A helical minibinder against a mannitol-specific enzyme IIA

A leucine on a surface loop marked the binding site on the mannitol-specific phosphotransferase enzyme IIA component from Anaerostipes. The site also took in a phenylalanine, an arginine and a methionine-bearing helix.

The target sequence was: MMQKDKSRKPVLIKENIVLDCKAVTPEEAIIHAGELLLRSGYIKSGYISGMLSRDENFSVYLGNMLAIAHGEKGVRDQILGTGMSVLICPDGIDWHGNLVKIVMGLAAIGDEHMELLMHCANIFSDRERVERLVRCRDRERVYRMFGGI

The starting binder, with 93 residues and three helices, was: SRERIIEALREMVENAERNFRRLERKARRGPPGAPGAETERDISRVKFLINSALQVAYYYPGPAEAVNRALERLMALVEEIERAYRAIVAAQR

Backbone model:
Amino acid sequence: MMQKDKSRKPVLIKENIVLDCKAVTPEEAIIHAGELLLRSGYIKSGYISGMLSRDENFSVYLGNMLAIAHGEKGVRDQILGTGMSVLICPDGIDWHGNLVKIVMGLAAIGDEHMELLMHCANIFSDRERVERLVRCRDRERVYRMFGGI
Amino acid sequence: SRERIIEALREMVENAERNFRRLERKARRGPPGAPGAETERDISRVKFLINSALQVAYYYPGPAEAVNRALERLMALVEEIERAYRAIVAAQR
């Protein structure tokens, strides 16, 4: 009866923002980011193993303490909608030799995957913006940093 | 669509190249010393842009000459930024 509300889900919802993630490994962070997407209905569970495999094949670390975890090509059938999760990990994670404090989970339909990567790259190529995100303690402020996606 | 991914990749590579050329112009050889905070931020920005383009190229399904050209340009930028960084450091006198 309320099916219209599901078709209008935003890409990033506040429930998918974690302000103090305690993950200590890339695997823990990727699983946590994926579980948020699963719980909120953006993916099926098989997508998470594809996110892990993707990082193992070619690191999803982008620089500026930021990683954007997404699934390998073979798990695209596990995507139910275009969505993101955001983990702020203030203690930092050793990501294959690089320090990461922001981990984003990404699942996207069609061309939206590339569009979201480009959007995030434009925002977070500025290291100061990543540093400000790390210090955020307000989910609404985190949401606004993504510019209304 | 594969055409949209290729076009986006071209735009991302051009953006990385523009930011590298801006970095080069700002990093003059005259003043010696280790890179300052602004130079380090510019280097981080260029590296981030390169890595983002690499993620798009890696995601592209199947072989394509346009993707191979983009990868070659990105790898060349990686080498250029390494050389530029060394030149800035080596300019100490």

All structures and binding effects described here were computed predictions, not measurements.

In the starting model, binder helix 2 supplied most of the interface. Its Phe48 lay between the target's Leu62 loop and Ala121, Phe124 and Ser125, while its Gln55 and Tyr58 reached target Arg54. Binder helix 1 ran along target Asp111, Met114 and Met118. Each trial applied script-chosen mutations to the parent sequence, meaning the best design up to that point.

Trial 1 combined M12Q in helix 1 with R45K in helix 2, and the variant showed far poorer predicted binding. Binder Met12 had rested on target Met118, and Arg45 on target Ser125. The mutant could not be placed reliably on the target, so there were no new contacts to inspect. A polar glutamine may have been a poor partner for methionine, but the two mutations could not be separated.

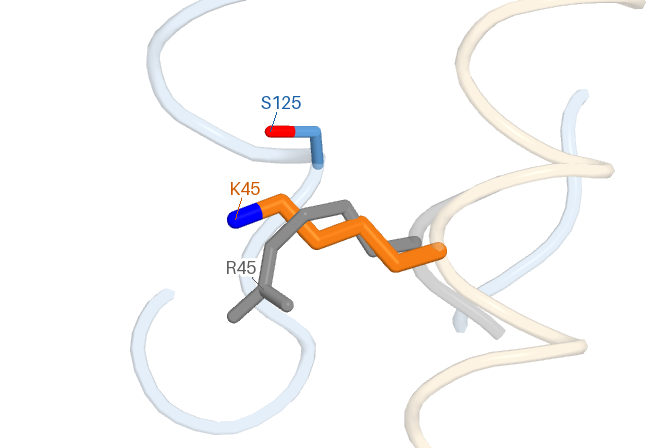
R45K beside target Ser125, with the old side chain in gray, the new one in orange and the target in blue. The close-ups each come from a single predicted structure, whose polar contacts are dashed; some don't hold up in repeat predictions, and the text doesn't count them.

Trial 2 made N15T in helix 1, and modelled binding deteriorated relative to the parent sequence. Binder Asn15 had only grazed target Asn122, and threonine made no lasting contact. Further along the helix, binder Arg4 lost its salt bridge to target Asp111, and Ala8 left target Met114 as Ile5 moved onto it. The β-branched threonine may have disturbed how this helix sat.

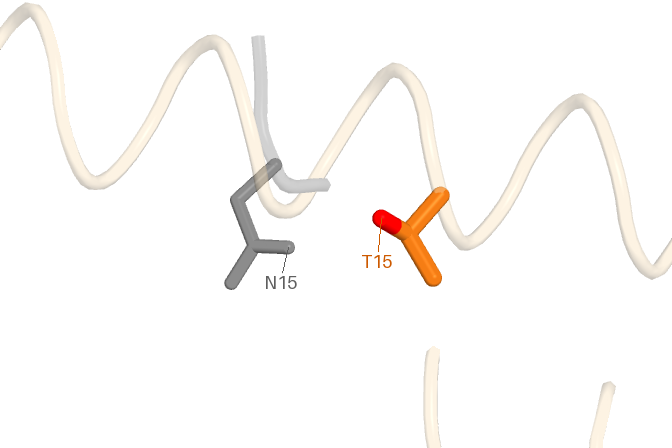
N15T, with the old binder superposed on the new pose and no target residue near enough to draw.

After E79D in trial 3, the binder was expected to roughly match the parent sequence in affinity. Neither acid engaged the target from this helix 3 position, so shortening the side chain plausibly mattered little. Binder Ile5 picked up target Met114, but the mutation was not kept.

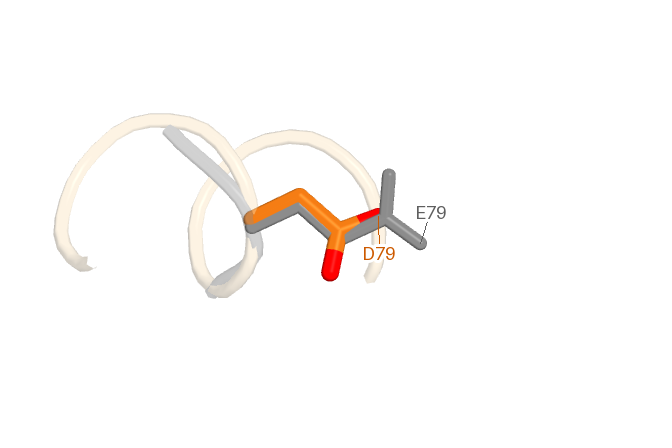
E79D, with no target residue close by.

For E80R in trial 4, the prediction was that binding went up. This charge reversal was also in helix 3, and neither side chain held a contact with the target. The only interface change was the loss of a hydrogen bond from the backbone of binder Tyr59 to target Arg76, so the contacts did not explain the gain. E80R was carried forward into the parent sequence.

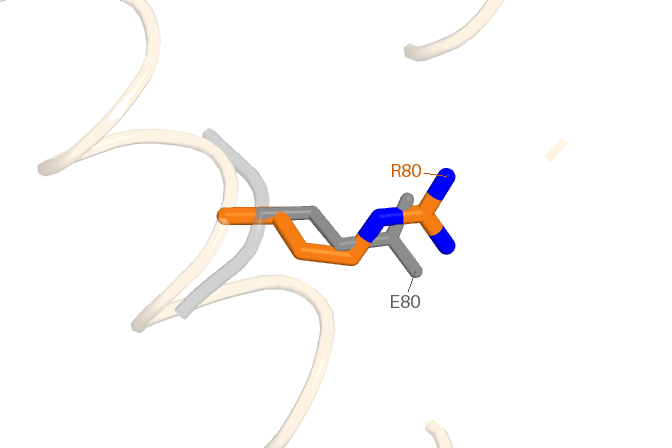
E80R, with no target residue within drawing range.

Trial 5, pairing R4L with F48Y, amounted to a large predicted setback. Binder Arg4 had lain against target Asp111 and Met114 and formed a salt bridge with Glu115, all of which leucine gave up. Binder Tyr48 kept most of the phenylalanine's neighbours and hydrogen-bonded to the target backbone at Ala121, Phe124 and Ser125, but it lost Leu66. Binder Arg45 and Leu49 also came off target Ser125. Either the missing charge or the need to accommodate a hydroxyl could have been responsible.

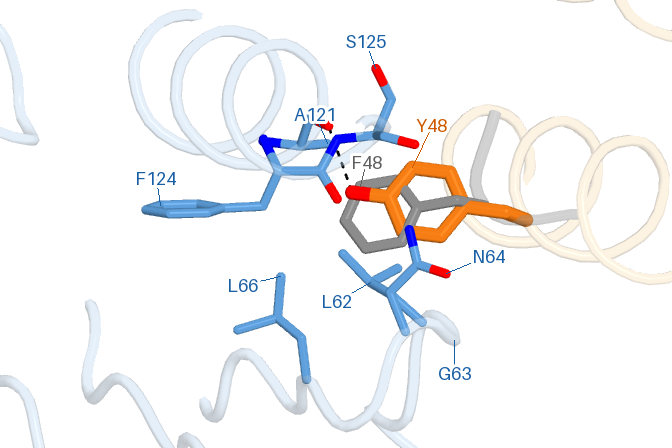
F48Y among target Leu62, Gly63, Asn64, Leu66, Ala121, Phe124 and Ser125.

In trial 6, S1N and A8L made for a worse binder in the model. At the binder's N-terminus, the backbone hydrogen bond from Ser1 to target Asp111 dwindled to a glancing contact. In helix 1, Leu8 reached target Met114 and Met118, where the parent's alanine touched only Met118. The added hydrophobic contact evidently did not make the pair worthwhile.

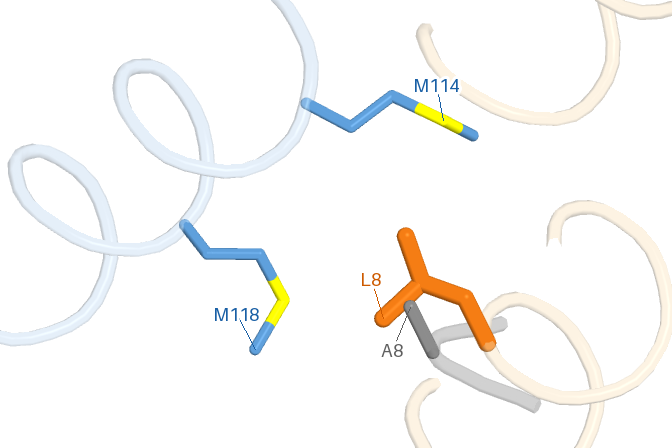
A8L beside target Met114 and Met118.

The Q55W and Y58V variant of trial 7 showed much poorer computed binding. Binder Gln55 had hydrogen-bonded to target Arg54 and the Ser59 backbone, and tryptophan lost both bonds, lying instead against Leu62, His70 and Leu117. Binder Tyr58 had covered target Arg54 and Phe58 and bonded to Asn57, whereas valine offered only a backbone hydrogen bond to Lys73. Together the mutations let go of the target's Arg54 and Phe58, the likely source of the loss.

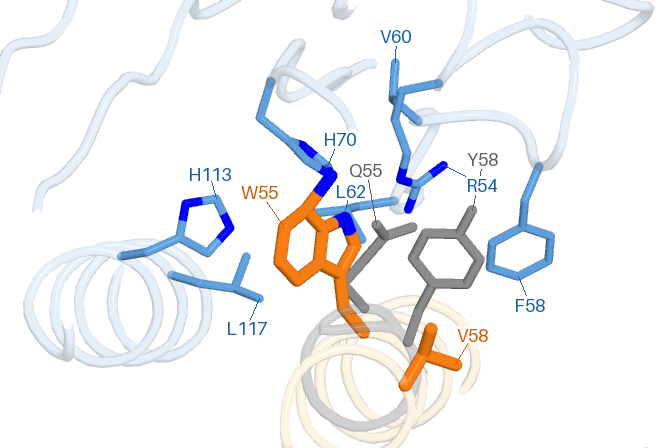
Q55W and Y58V with target Arg54, Phe58, Leu62, His70 and Leu117 among the surrounding residues.

Trial 8 put L54P and V56F into helix 2, and predicted binding deteriorated sharply. Binder Leu54 had leaned on target Phe58, and Val56 on target Met114, but the mutant gave no trustworthy bound arrangement. Proline lacks the amide hydrogen that a helix needs, making it the natural suspect, although the bulkier phenylalanine could have contributed.

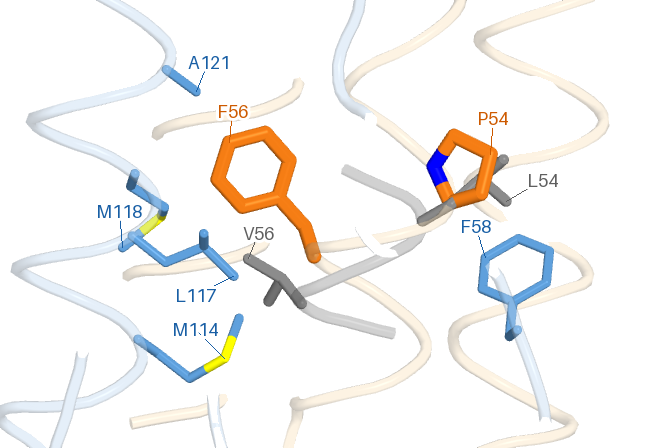
V56F and L54P with target Phe58, Met114, Leu117, Met118 and Ala121.

After L54S and Y58I in trial 9, the binder was predicted to suffer a large loss in affinity. Both new side chains still touched target Phe58, but isoleucine did not reproduce the tyrosine's contacts with target Arg54 and Asn57. Binder Arg45 and Leu49 also slipped off target Ser125. The smaller residues probably covered this patch too thinly.

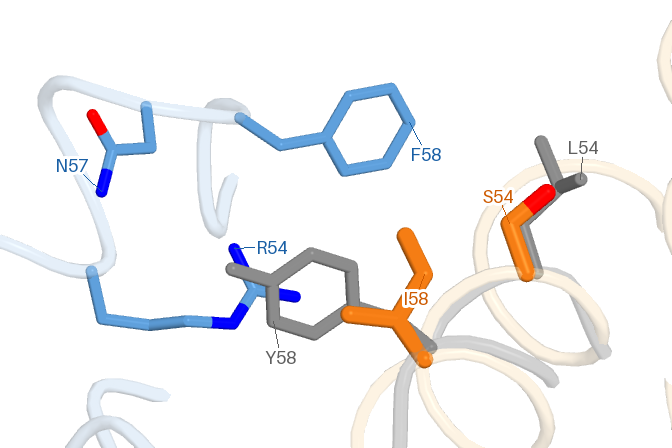
Y58I and L54S near target Arg54, Asn57 and Phe58.

For Q55E in trial 10, computed binding was far down. The glutamate formed a salt bridge with target Arg54 and a hydrogen bond to His70, but lost the bond to the Ser59 backbone and the packing against Phe58 and Leu62. Binder Leu54 and Tyr58 also left target Phe58. Unlike an amide, a carboxylate cannot donate a hydrogen bond, and it is costly to strip of water, which may have outweighed the new ion pair.

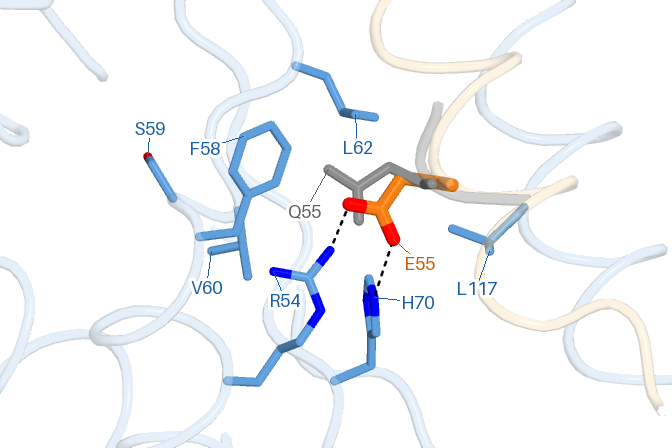
Q55E amid target Arg54, Phe58, Ser59, Val60, Leu62, His70 and Leu117.

Trial 11, A91R, came out as a neutral change in the prediction. Near the end of helix 3, neither alanine nor arginine engaged the target, and the interface was unaltered. The parent sequence still carried only E80R.

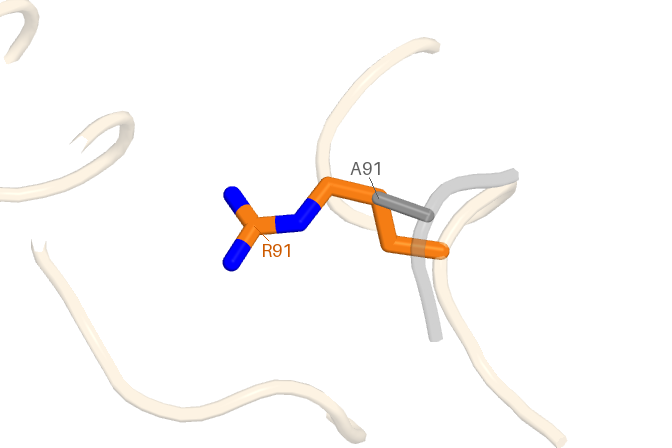
A91R, with no target residue near enough to show.

In trial 12, V56N made for a much worse predicted binder. The valine in helix 2 had sat against target Met114. Asparagine kept that contact and added target Leu117, while binder Tyr60 also reached Met114. These extra contacts placed a polar amide against hydrophobic side chains, probably without replacing its hydrogen bonds to water.

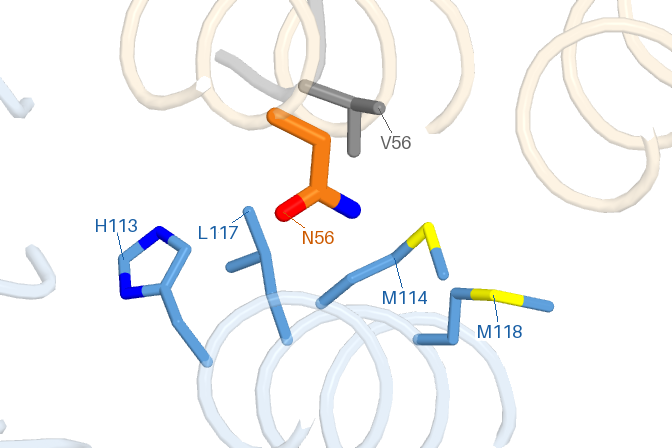
V56N beside target His113, Met114, Leu117 and Met118.

The L49T variant of trial 13 showed far poorer modelled binding. Binder Leu49 had reached from helix 2 to target Ser125, and the shorter threonine did not. Binder Arg45 lost Ser125 as well, and Ser1 and Arg4 lost contacts with target Asp111, although Gln55, Val56 and Tyr59 gained others. This redistribution suggested that the leucine helped to seat the binder as a whole.

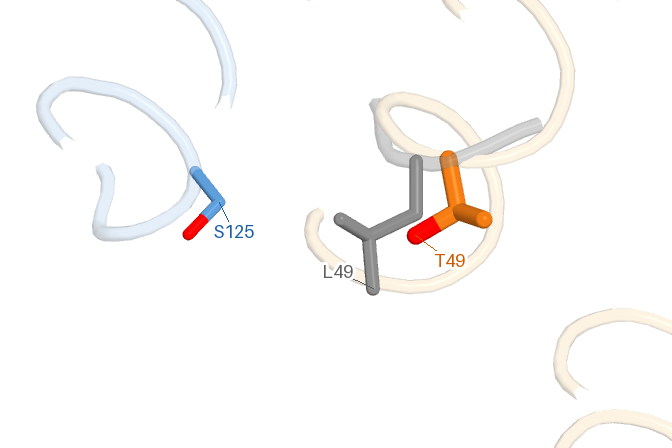
L49T next to target Ser125.

Trial 14 combined L54R with V56F, and predicted binding deteriorated. The binder's new arginine still lay against target Phe58, and Phe56 touched target Leu117 as well as Met114, while binder Tyr59 moved from target Arg76 to Lys73. The loss was milder than in trial 8, which differed only in having proline at binder position 54, supporting the idea that proline did damage of its own. The remaining loss could have come from either mutation.

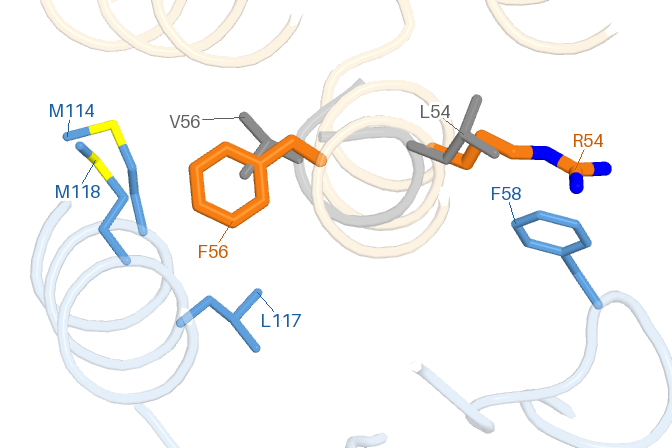
V56F and L54R with target Phe58, Met114, Leu117 and Met118.

After E38A in trial 15, the binder was expected to lose a great deal of affinity. Neither residue at this helix 2 position made a lasting target contact. Binder Arg41, one turn away, now paired with target Glu131 but also approached the like-charged Arg127, and binder Arg45 left target Ser125. Glu38 may have restrained the nearby arginines, though that explanation was indirect.

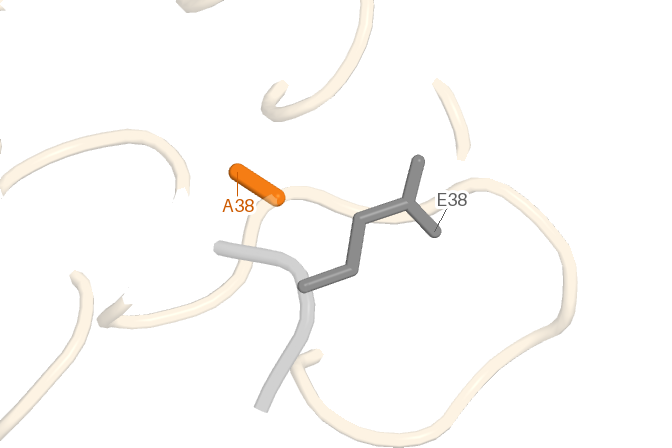
E38A, with the old binder overlaid on the new pose and no target residue in range.

For L54K with Y58R in trial 16, predicted binding was steeply down. Both new side chains touched target Phe58, but binder Arg58 lacked the tyrosine's hydrogen bond to target Asn57 and brought a positive charge close to target Arg54. Repulsion was a reasonable explanation, and the lysine may have added to it.

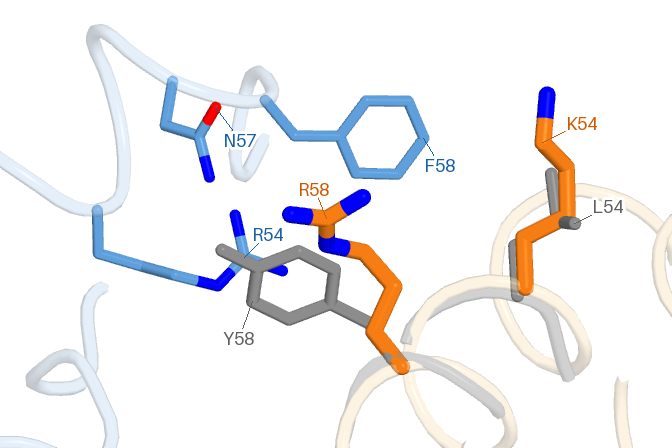
Y58R and L54K near target Arg54, Asn57 and Phe58.

Trial 17, joining Q55N with L77R, was a predicted improvement. Binder Asn55 kept the hydrogen bond to target Arg54 and the packing against Phe58 and Leu62, giving up only the Ser59 backbone bond. Binder Val56 gained target Leu117, and Tyr58 now touched and hydrogen-bonded to target Glu72. Position 77 in helix 3 had no lasting target contact before or after. The shorter amide may have let helix 2 settle differently, but this trial could not assign the credit. Both mutations entered the parent sequence.

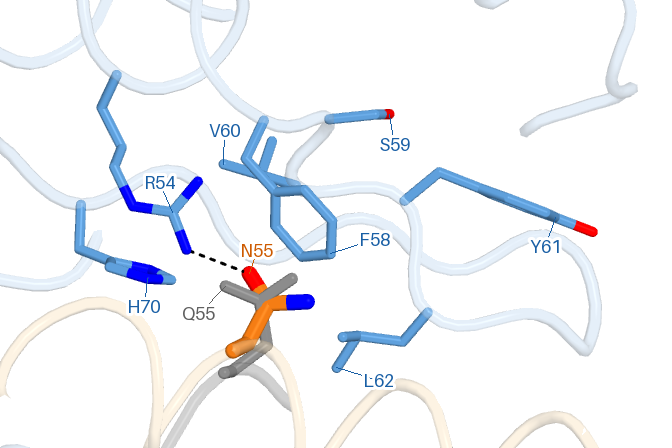
Q55N with target Arg54, Phe58, Ser59, Val60, Tyr61, Leu62 and His70.

In trial 18, E38A and the reversion N55Q made for an essentially unchanged binder by prediction, and neither was kept. Binder Gln55 regained the target Ser59 backbone but left Phe58, Tyr58 lost target Glu72, and Arg41 paired with target Asp126. This sequence differed from that of trial 15 only by L77R yet fared much better. That suggested Arg77 helped, at least alongside Ala38, by some route other than direct contact.

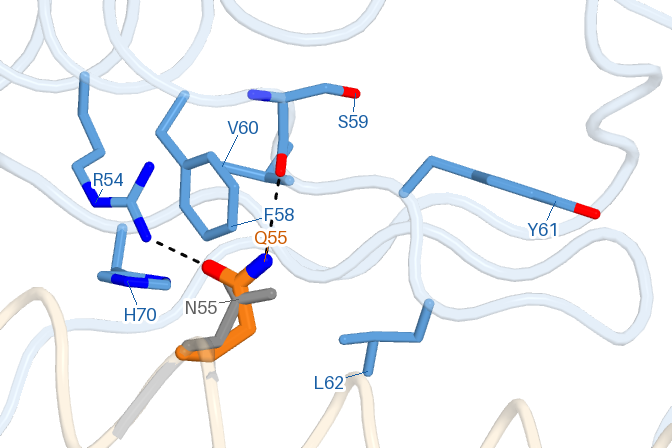
N55Q with target Arg54, Phe58, Ser59, Val60, Tyr61, Leu62 and His70.

The best design overall came from trial 17 and carried Q55N, L77R and E80R. It had a confidently modelled interface and was predicted to bind better than the starting design.

Its sequence was: SRERIIEALREMVENAERNFRRLERKARRGPPGAPGAETERDISRVKFLINSALNVAYYYPGPAEAVNRALERLMARVERIERAYRAIVAAQR

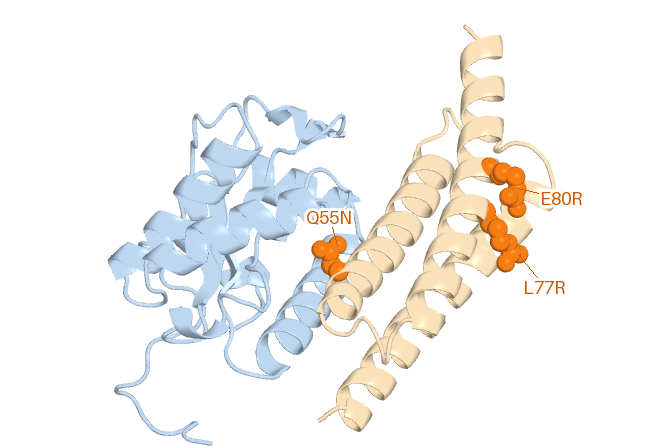
The whole final complex, with the target pale blue, the binder pale orange and the side chains changed by Q55N, L77R and E80R as orange spheres.

The predictions favored a binder that met this target mainly through helix 2. Phe48 lay between the target's Leu62 loop and Phe124, with Leu49 reaching target Ser125 and Asn51 bonding to the Leu62 backbone. Position 55 did best with a neutral amide, asparagine or glutamine, facing target Arg54, and position 56 with a compact hydrophobic side chain against target Met114 and Leu117. Binder Leu54 and Tyr58 covered target Phe58, Tyr59 met target His70 and His113, and helix 1 offered Arg4 to target Glu115 and nonpolar side chains to the methionines. The evidence was most direct at binder positions 49, 55 and 56, since the other contact residues named here were changed only in pairs or not at all.

The predictions disfavored a carboxylate at binder position 55, a polar amide at 56 and threonine at 49. Less directly, they argued against proline within helix 2, smaller replacements for Tyr58 and positive charge beside target Arg54. Away from the interface, they favored designs with arginines at binder positions 77 and 80, for reasons the contacts did not reveal.